User: The target is the ribonuclease VapC22 from Rhodobacterales, and the starting binder is an antibody Fv with a heavy and a light chain.
Target sequence: MSRYLLDTHAWAFLHLDRSRMPVATLQTLEQADEIFISPISAFEIAQKVRIGKWPEAAPLLTRFAELVGRDGTREATLTAEISLHAGVMDWPHRDPFDRILAATAEVLDLTLVTMDRAFATRSGLRTFW
Starting heavy and light chains: VH: QVQLQQSGPELVRPGVSVKISCKGSGYKFTDYLMHWVKQSHAESLEWIGVIIPNNGKTNYNQKFKDKATMTVDISSSTAYLELARLTSEDSAIYYCARFQSKYSDESYWGQGTLVTVSS VL: DIVMTQTPKFLLVSAGDKVTITCKASQSVADDLTWYQQKPGQSPKLLIYYDDTRATGVPDRFTGSGYGTDFTFTISTVQAEDLAVYFCQQQFSRTDTFGGGTKVEIK

Predicted complex (target, then binder):
Amino acid sequence: MSRYLLDTHAWAFLHLDRSRMPVATLQTLEQADEIFISPISAFEIAQKVRIGKWPEAAPLLTRFAELVGRDGTREATLTAEISLHAGVMDWPHRDPFDRILAATAEVLDLTLVTMDRAFATRSGLRTFW
Amino acid sequence: QVQLQQSGPELVRPGVSVKISCKGSGYKFTDYLMHWVKQSHAESLEWIGVIIPNNGKTNYNQKFKDKATMTVDISSSTAYLELARLTSEDSAIYYCARFQSKYSDESYWGQGTLVTVSS
Amino acid sequence: DIVMTQTPKFLLVSAGDKVTITCKASQSVADDLTWYQQKPGQSPKLLIYYDDTRATGVPDRFTGSGYGTDFTFTISTVQAEDLAVYFCQQQFSRTDTFGGGTKVEIK
Repeated sequence: MSRYLLDTHAWAFLHLDRSRMPVATLQTLEQADEIFISPISAFEIAQKVRIGKWPEAAPLLTRFAELVGRDGTREATLTAEISLHAGVMDWPHRDPFDRILAATAEVLDLTLVTMDRAFATRSGLRTFW
Repeated sequence: QVQLQQSGPELVRPGVSVKISCKGSGYKFTDYLMHWVKQSHAESLEWIGVIIPNNGKTNYNQKFKDKATMTVDISSSTAYLELARLTSEDSAIYYCARFQSKYSDESYWGQGTLVTVSS
Repeated sequence: DIVMTQTPKFLLVSAGDKVTITCKASQSVADDLTWYQQKPGQSPKLLIYYDDTRATGVPDRFTGSGYGTDFTFTISTVQAEDLAVYFCQQQFSRTDTFGGGTKVEIK
């Protein structure tokens, strides 16, 4: 079964500007059995819009629940187990959003859809773009 | 202390290949991406590509795909850049670099390796 | 590839002047915009990353701002030691690109 977790920017591109995604990535997602989005991505979008760091993502704030439910995309559970794993992972990458996304993918056995090359330094994490 | 130590200057003839080394010390080599950058002039930096040391996978700038080959030797914590079929346009300073991330300002550049292609 | 257009190419200024350098991206790079300083004979040094975050040890006179396609780097009161070439870089796409550089000279 193909089960994917979208990183924050991948999910935003999917809904705001698909021209920023490779055609092969879009085709793969269209055929996926499960697609997940993390609650931490909702927080990241909301925070970056609030502080002026991502103004074009503002429509996603009001449409988050609609987009998640309508497309068959599921919200990944952010548990204490995932949060603790993110905090203690032997990975020097310090970005807490990325650490939570990596931990979510590892605990839930998902492939992370991301254009960020930094995830490649996390041994054992499956990534796709 | 993190250090990227590059091999010394190369004076080479056109058509030959050169292989530049970059030894990383003071950190776990496989935890970080290694980038290569070309500087032809004081005001000209070009990204050549990046290599993932733990699995050897690479991503090249398309401009350098047929010119440059990046490899690593994990046992010696050393990255390599090989430049093929050199021409005068390849004369430049070549840097290896470890770039910062969002929550880490740890940015390290090698001292640069001057490659001079003489006719 | 995302083209980074950096202006101006050259500035000759007096100590104490304000320096302003701009970078324009051909498409949005969000806030993933980095500024480097390269003094003569040295490797590039990180000044500012993620648009406006100063690296450790970088003086307050260096600031960055912007988002998306339009970015500004400022030296509020330039000092003699700031003689360098300054570069912007985007790391948002899978192919990194640099601006064309700005040479700052102090008279």
What kind of protein is this, and where does the antibody sit?

Advisor: VapC proteins are the toxin half of bacterial toxin-antitoxin pairs, and they cut RNA. The modelled site combines helix residues, including R20, E44, K48, E56, D98, R117 and T121, with loop residues such as K53, W54, P92, R94, D95, M115 and W129. It is rich in charge, with some greasy and aromatic spots. Structures and outcomes here are all computed; nobody has measured any of them. Numbering runs straight along each chain, so it won't match the usual antibody schemes.

User: Start with heavy Y103D + light R94Q, in CDR-H3 and CDR-L3. Describe the binding consequence of this mutant.

Advisor: Improvement, by prediction, so both swaps enter the template. Heavy Y103 packs against the target's R94, D95 and P96. D103 keeps the first two and adds a side-chain H-bond to the backbone of D95. Light Q94 keeps R94's H-bond to the backbone of M115 and its packing on W129, but gives up packing on M115 and a backbone H-bond to R117. Nearby, heavy K102 goes from facing the target's like-charged K48 to a salt bridge with D98, which may contribute. The two swaps aren't separated.

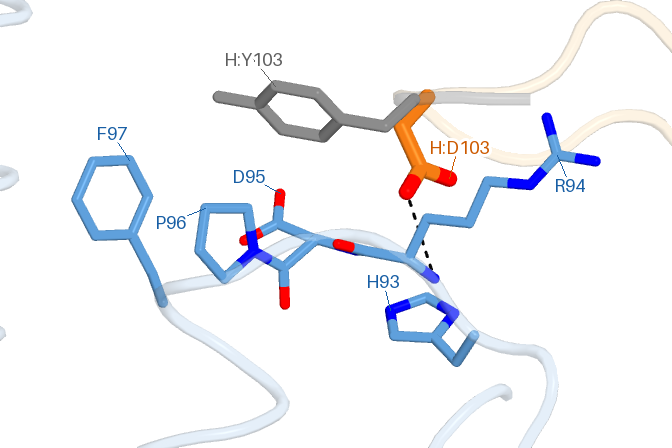
Heavy Y103D, with the old side chain in gray, the new one in orange and the target's H93, R94, D95, P96 and F97 in blue. Here and below, any dashes link polar atoms that lie close in one sampled model; the discussion ignores those that don't recur across predictions.

User: Next, heavy I52G + light F92L, in CDR-H2 and CDR-L3. Is this something I'd regret ordering, binding-wise?

Advisor: Probably; predicted binding gets much worse, and the template stays as it is. In the template, heavy I52 packs on the target's A120, while light F92 packs on F13, R20 and M115. For the mutant, the model can't settle on a reliable placement, so there are no new contacts to compare. Glycine has no side chain to fill I52's place, which may matter, but the light swap could be equally to blame.

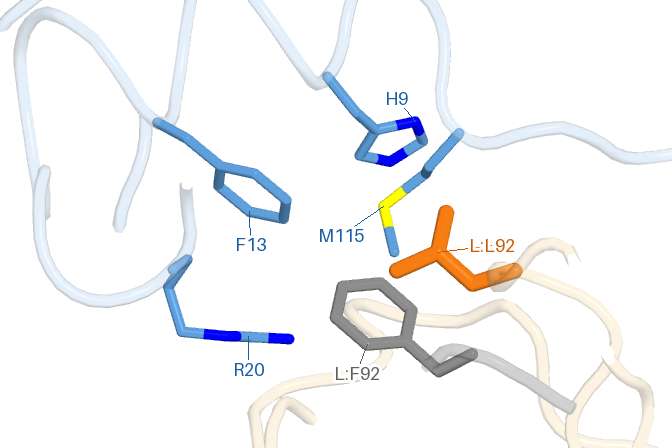
Light F92L beside the target's H9, F13, R20 and M115.

User: What about heavy N54M + light Q94L, again in CDR-H2 and CDR-L3? Is it a help, a hindrance, or neither for binding the target?

Advisor: A hindrance, and a large one, in the predictions; the template is unchanged. Heavy N54 only grazes the target's A120, T121 and S123. Light Q94 does more, with its side chain H-bonded to the backbone of M115 and packed on W129. The mutant's pose is too uncertain to read. Leucine can't form Q94's side-chain H-bond, a plausible part of the loss, though the pair doesn't show which swap hurts.

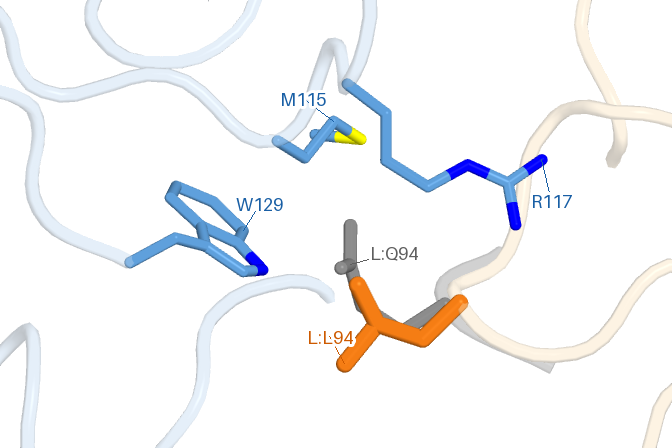
Light Q94L beside the target's M115, R117 and W129.

User: Now two CDR-H1 swaps, heavy Y32V + H35Y. Could they cost the binder some of its grip on the target?

Advisor: Yes, the grip is predicted to loosen, so neither swap is kept. Heavy Y32 packs on the target's P92, whereas V32 loses that and merely brushes T121. Y35 does gain packing on R117, which H35 scarcely reaches, and heavy W47 packs there too. On the light chain, Q94 trades its side-chain H-bond to the backbone of M115 for a backbone H-bond to R117. Losing an aromatic ring from P92 may outweigh the gains, but the two swaps are only seen together.

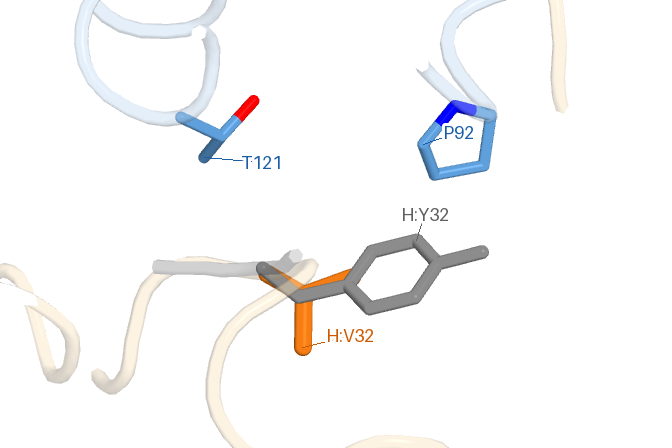
Heavy Y32V beside the target's P92 and T121.

User: Take heavy Y32R + light F92I, in CDR-H1 and CDR-L3. What would you expect it to do to the strength of binding, if anything?

Advisor: Probably weaken it, and by a lot; the template holds. The swaps remove two aromatic side chains at once: heavy Y32 from the target's P92, and light F92 from F13, R20 and M115. No dependable pose comes back, so the fate of R32 and I92 is unknown. Loss of aromatic surface is a reasonable suspicion, with the blame undivided.

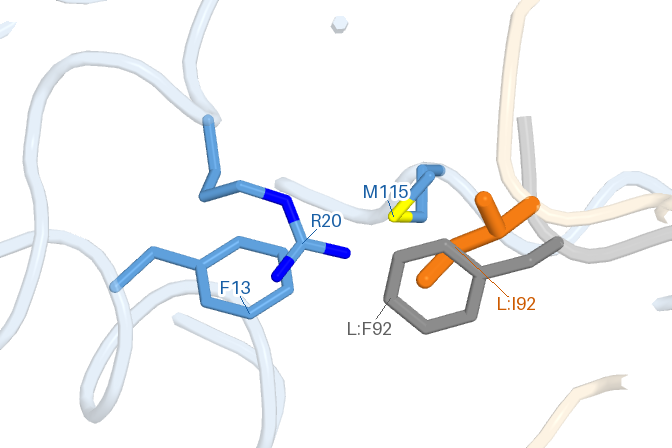
Light F92I beside the target's F13, R20 and M115.

User: And heavy D31L + N54T, in CDR-H1 and CDR-H2? A verdict on the binding consequence, please.

Advisor: Decline, and a steep one as modelled, so the template doesn't move. Heavy D31 packs on the target's P92 and makes a backbone H-bond to T121; N54 lightly touches A120, T121 and S123. The mutant has no trustworthy pose, so the contacts can't explain the drop or assign it to either swap.

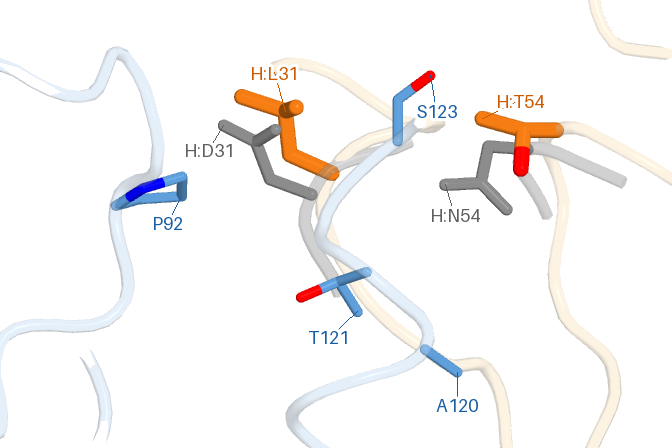
Heavy D31L and N54T beside the target's P92, A120, T121 and S123.

User: Then heavy L33M + light D96Y, in CDR-H1 and CDR-L3. Would I regret ordering that one?

Advisor: Probably; binding is predicted to get much worse, and the template remains. Heavy L33 packs on the target's R117 and T121, and light D96 forms a salt bridge with that same R117. The placement of the mutant is unreliable. Tyrosine lacks the negative charge that pairs with R117, which may be a factor, but L33M changes at the same time.

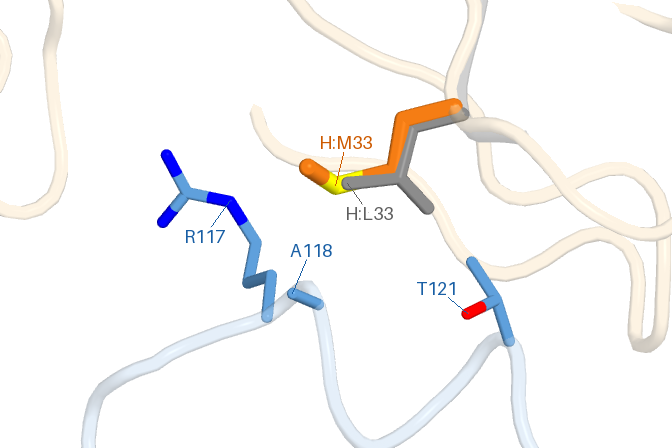
Heavy L33M beside the target's R117, A118 and T121.

User: Keep light D96Y but use isoleucine at the heavy position: L33I + D96Y. What's your verdict: help, hindrance, or neither?

Advisor: A hindrance again, with a large predicted loss and no change to the template. The same contacts are at stake: L33's packing on the target's R117 and T121, and D96's salt bridge with R117. Once more the model gives no firm pose. D96Y is common to both mutants, so the missing negative charge stays a suspect, but neither test isolates it.

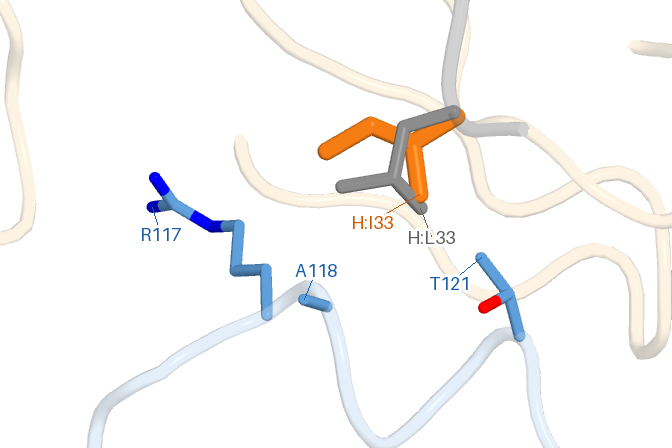
Heavy L33I beside the target's R117, A118 and T121.

User: Next is heavy N54H + light S93D, in CDR-H2 and CDR-L3. Could it cost the binder some grip?

Advisor: No, the grip is predicted to tighten, and both swaps join the template. Where heavy N54 only skims the target, H54 makes a side-chain H-bond to the backbone of A120 and packs on T121 and S123. Light D93 touches M115 as faintly as S93 does, while light Q27 gains an H-bond to R20. Histidine's larger, polar ring probably suits this spot, though S93D isn't ruled out as a contributor.

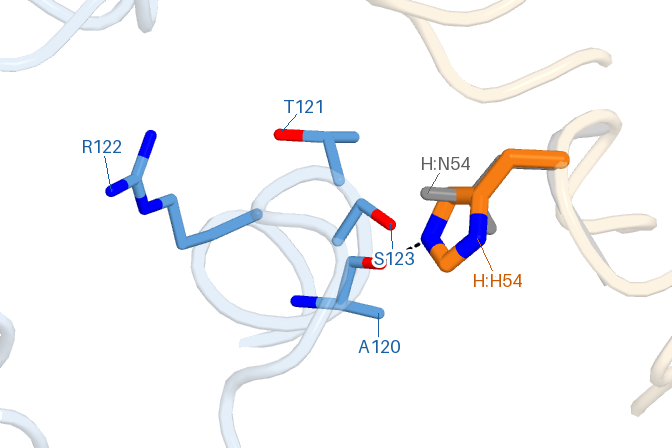
Heavy N54H beside the target's A120, T121, R122 and S123.

User: On that new template, try heavy Y32T + D103N, in CDR-H1 and CDR-H3. What do you expect it to do to binding strength, if anything?

Advisor: Probably weaken it, so the template keeps Y32 and D103. T32 loses Y32's packing on the target's P92 and barely meets T121. N103 still packs on R94 and D95 but drops the side-chain H-bond to the backbone of D95. Heavy H54 also loses its packing on T121. Threonine is small and has no ring to cover P92, a likely part of the cost, but the swaps aren't tested apart.

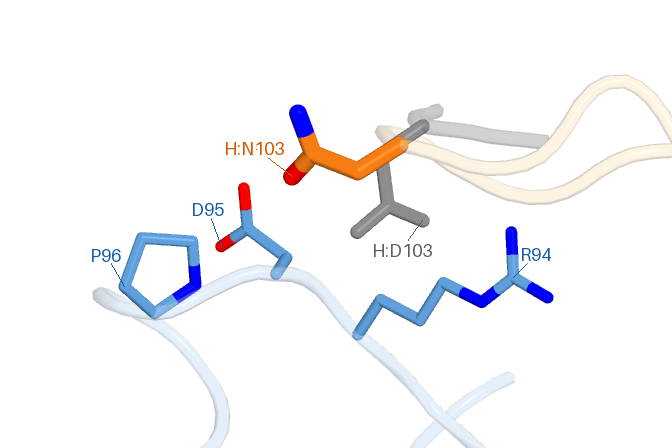
Heavy D103N beside the target's R94, D95 and P96.

User: Now a single swap in CDR-L1, light A30I. Its binding consequence?

Advisor: Improvement, and a large one by prediction; I30 goes into the template. A30 has no steady contact with the target, whereas I30 packs on W54. Around it, light S28 gains an H-bond to E56, light D31 a salt bridge with K48, and heavy K102 one with D95. Some contacts go: light Y67 lets go of E56, and heavy H54 of T121. The likely reason is that a larger greasy side chain gives W54 a partner. With only one swap, the gain belongs to A30I.

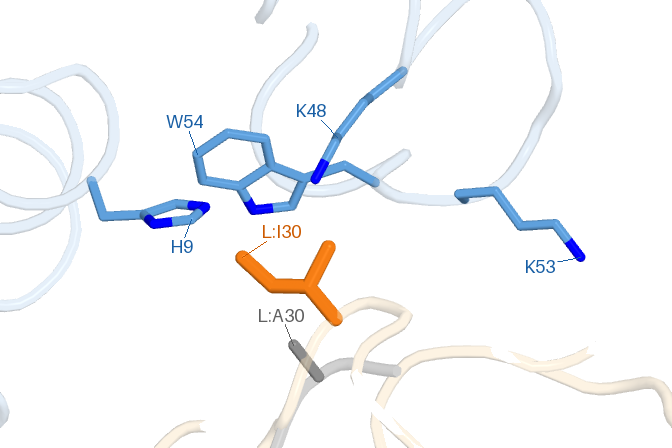
Light A30I beside the target's H9, K48, K53 and W54.

User: Another single swap, heavy S101R in CDR-H3. Is it something I'd regret ordering?

Advisor: Not really; predicted binding is about the same, so the template keeps S101. S101 barely reaches the target's H93, while R101 packs on it, and heavy V50 gains packing on R117. Against that, heavy K102 loses its salt bridge with E44. The gains and the loss may roughly cancel.

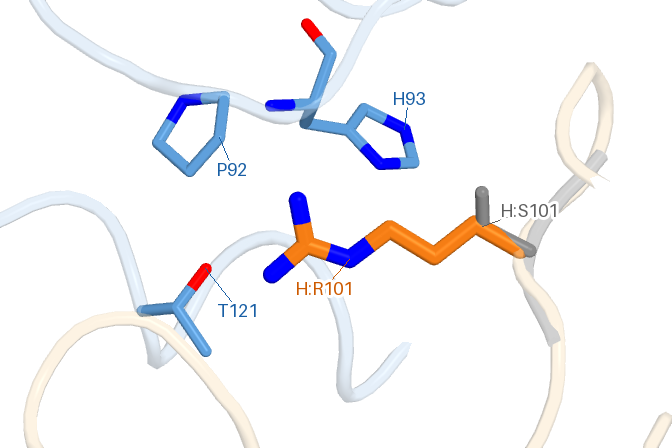
Heavy S101R beside the target's P92, H93 and T121.

User: Heavy L33Y, on its own this time, in CDR-H1. Help, hindrance, or neither?

Advisor: A hindrance, with a large predicted loss, and L33 stays in the template. Y33 looks good locally: it packs on the target's R117, A120 and T121 and its side chain H-bonds to the backbone of R117. Its neighbours pay, though. Heavy I52 no longer packs on A120, H54 loses its H-bond to the backbone of A120, and K102 loses its salt bridge with D95. The bulkier tyrosine may be displacing them.

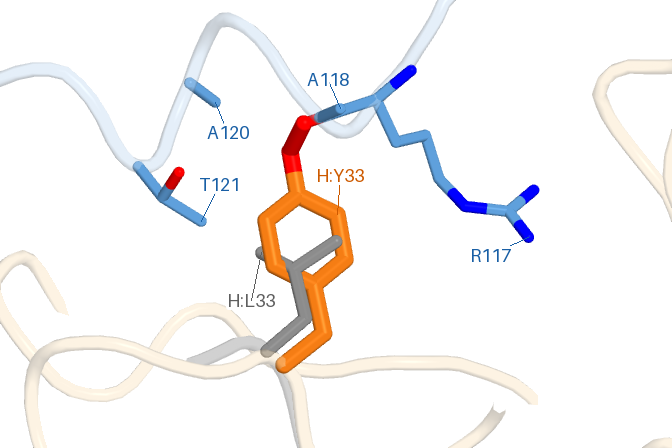
Heavy L33Y beside the target's R117, A118, A120 and T121.

User: What about heavy D31V alone, also in CDR-H1? Could that cost some grip?

Advisor: Yes, the grip is predicted to loosen, and the template keeps D31. Both D31 and V31 pack on the target's P92, and no other contact changes, so the contacts don't explain the loss.

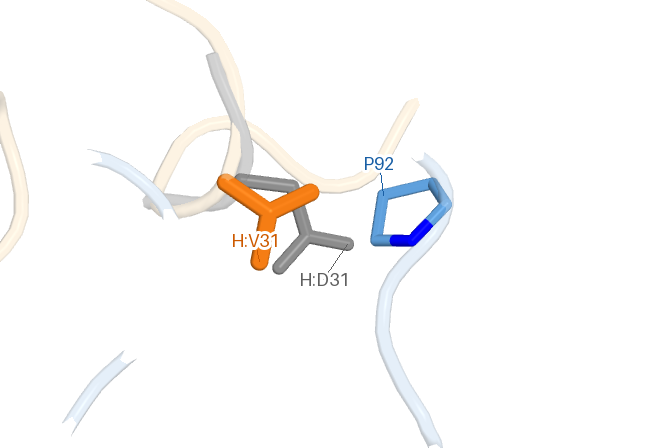
Heavy D31V beside the target's P92.

User: Heavy D31L + K102F, in CDR-H1 and CDR-H3: what would you expect it to do to binding?

Advisor: Probably weaken it badly; the template is unchanged. L31 still packs on the target's P92. K102 has salt bridges with E44, D95 and D98, and F102 loses all three, keeping only packing on D95. Heavy D103 stops packing on D95 as well. An uncharged phenylalanine can't answer that acidic cluster, which probably matters, but D31L may share the blame.

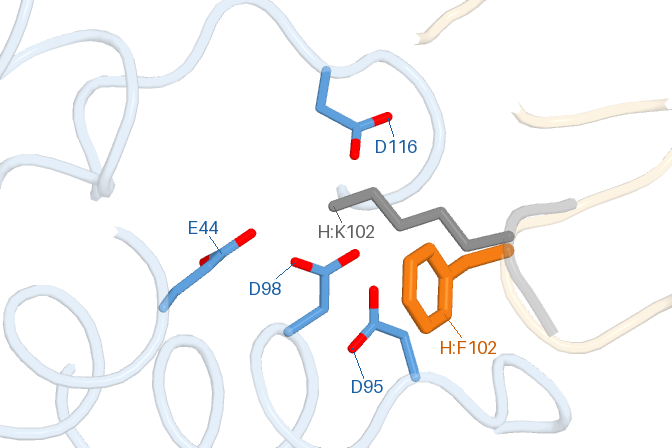
Heavy K102F beside the target's E44, D95, D98 and D116.

User: And heavy I52A + light S28T, in CDR-H2 and CDR-L1? One word again.

Advisor: Decline, as predicted, so neither swap is adopted. A52 hardly touches the target's A120, where I52 packs. T28 keeps S28's backbone H-bond to R20 but loses the H-bond to E56. Heavy H54 regains packing on T121, evidently not enough to compensate. Alanine's smaller side chain may leave A120 poorly covered, but the two losses can't be weighed separately.

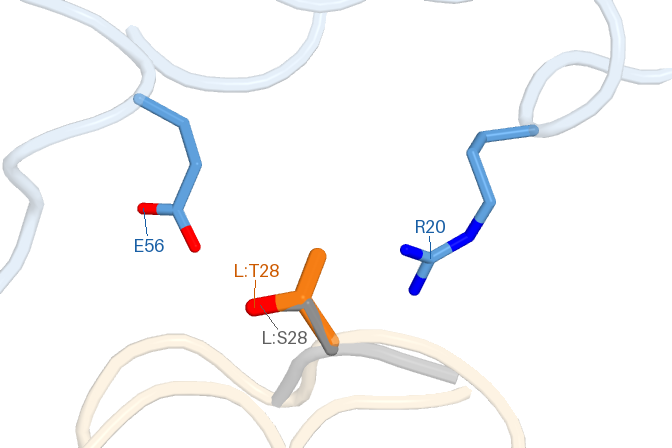
Light S28T beside the target's R20 and E56.

User: So which design comes out best overall?

Advisor: The template as it now stands: the starting antibody with heavy N54H + Y103D and light A30I + S93D + R94Q. It is predicted to bind far better than the start, with a confident modelled interface.
Best heavy and light chains: VH: QVQLQQSGPELVRPGVSVKISCKGSGYKFTDYLMHWVKQSHAESLEWIGVIIPHNGKTNYNQKFKDKATMTVDISSSTAYLELARLTSEDSAIYYCARFQSKDSDESYWGQGTLVTVSS VL: DIVMTQTPKFLLVSAGDKVTITCKASQSVIDDLTWYQQKPGQSPKLLIYYDDTRATGVPDRFTGSGYGTDFTFTISTVQAEDLAVYFCQQQFDQTDTFGGGTKVEIK

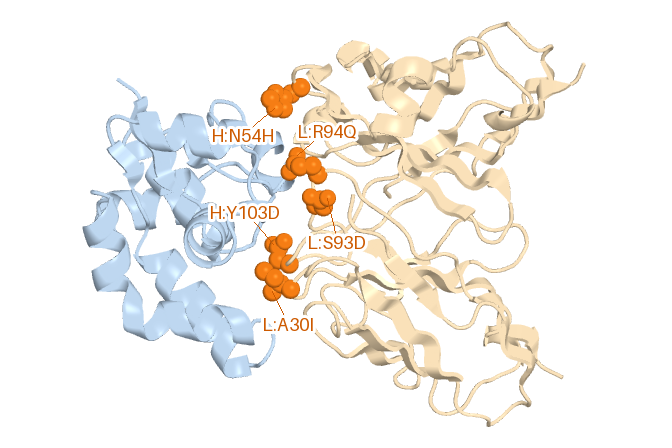
The whole final complex, with the target in pale blue, the binder in pale orange and the side chains that differ from the start as orange spheres.

User: What does this target want from a binder, then?

Advisor: The predictions favor matching its charges and covering its greasy spots with side chains of the right size. The clearest lesson is at light 30, where isoleucine against W54 helps on its own. At heavy 33, leucine suits R117 and T121, and tyrosine alone is costly despite its extra contacts. Heavy 31 favors aspartate: valine alone is worse, for reasons the contacts don't show, and leucine appears only in losing pairs.

The rest is less certain, because the swaps came in pairs. Keep tyrosine at heavy 32 for P92, isoleucine at heavy 52 for A120, and phenylalanine at light 92 for its greasy pocket around F13 and M115; every replacement tried there sits in a weaker mutant. Histidine at heavy 54 looks better than asparagine. For charge, favor lysine at heavy 102 facing E44, D95 and D98, and aspartate at light 96 facing R117. Aspartate at heavy 103 and glutamine at light 94 both offer side-chain H-bonds to the target's backbone. Serine at light 28 can reach E56. Light D51 and D52 pair with K53 throughout, but no swap tests them.

What to avoid is trimming or flattening the greasy contacts, removing a charge that has a partner, or judging a swap by its own new contacts while its neighbours lose theirs. Heavy 101 seems tolerant, since arginine there changes little.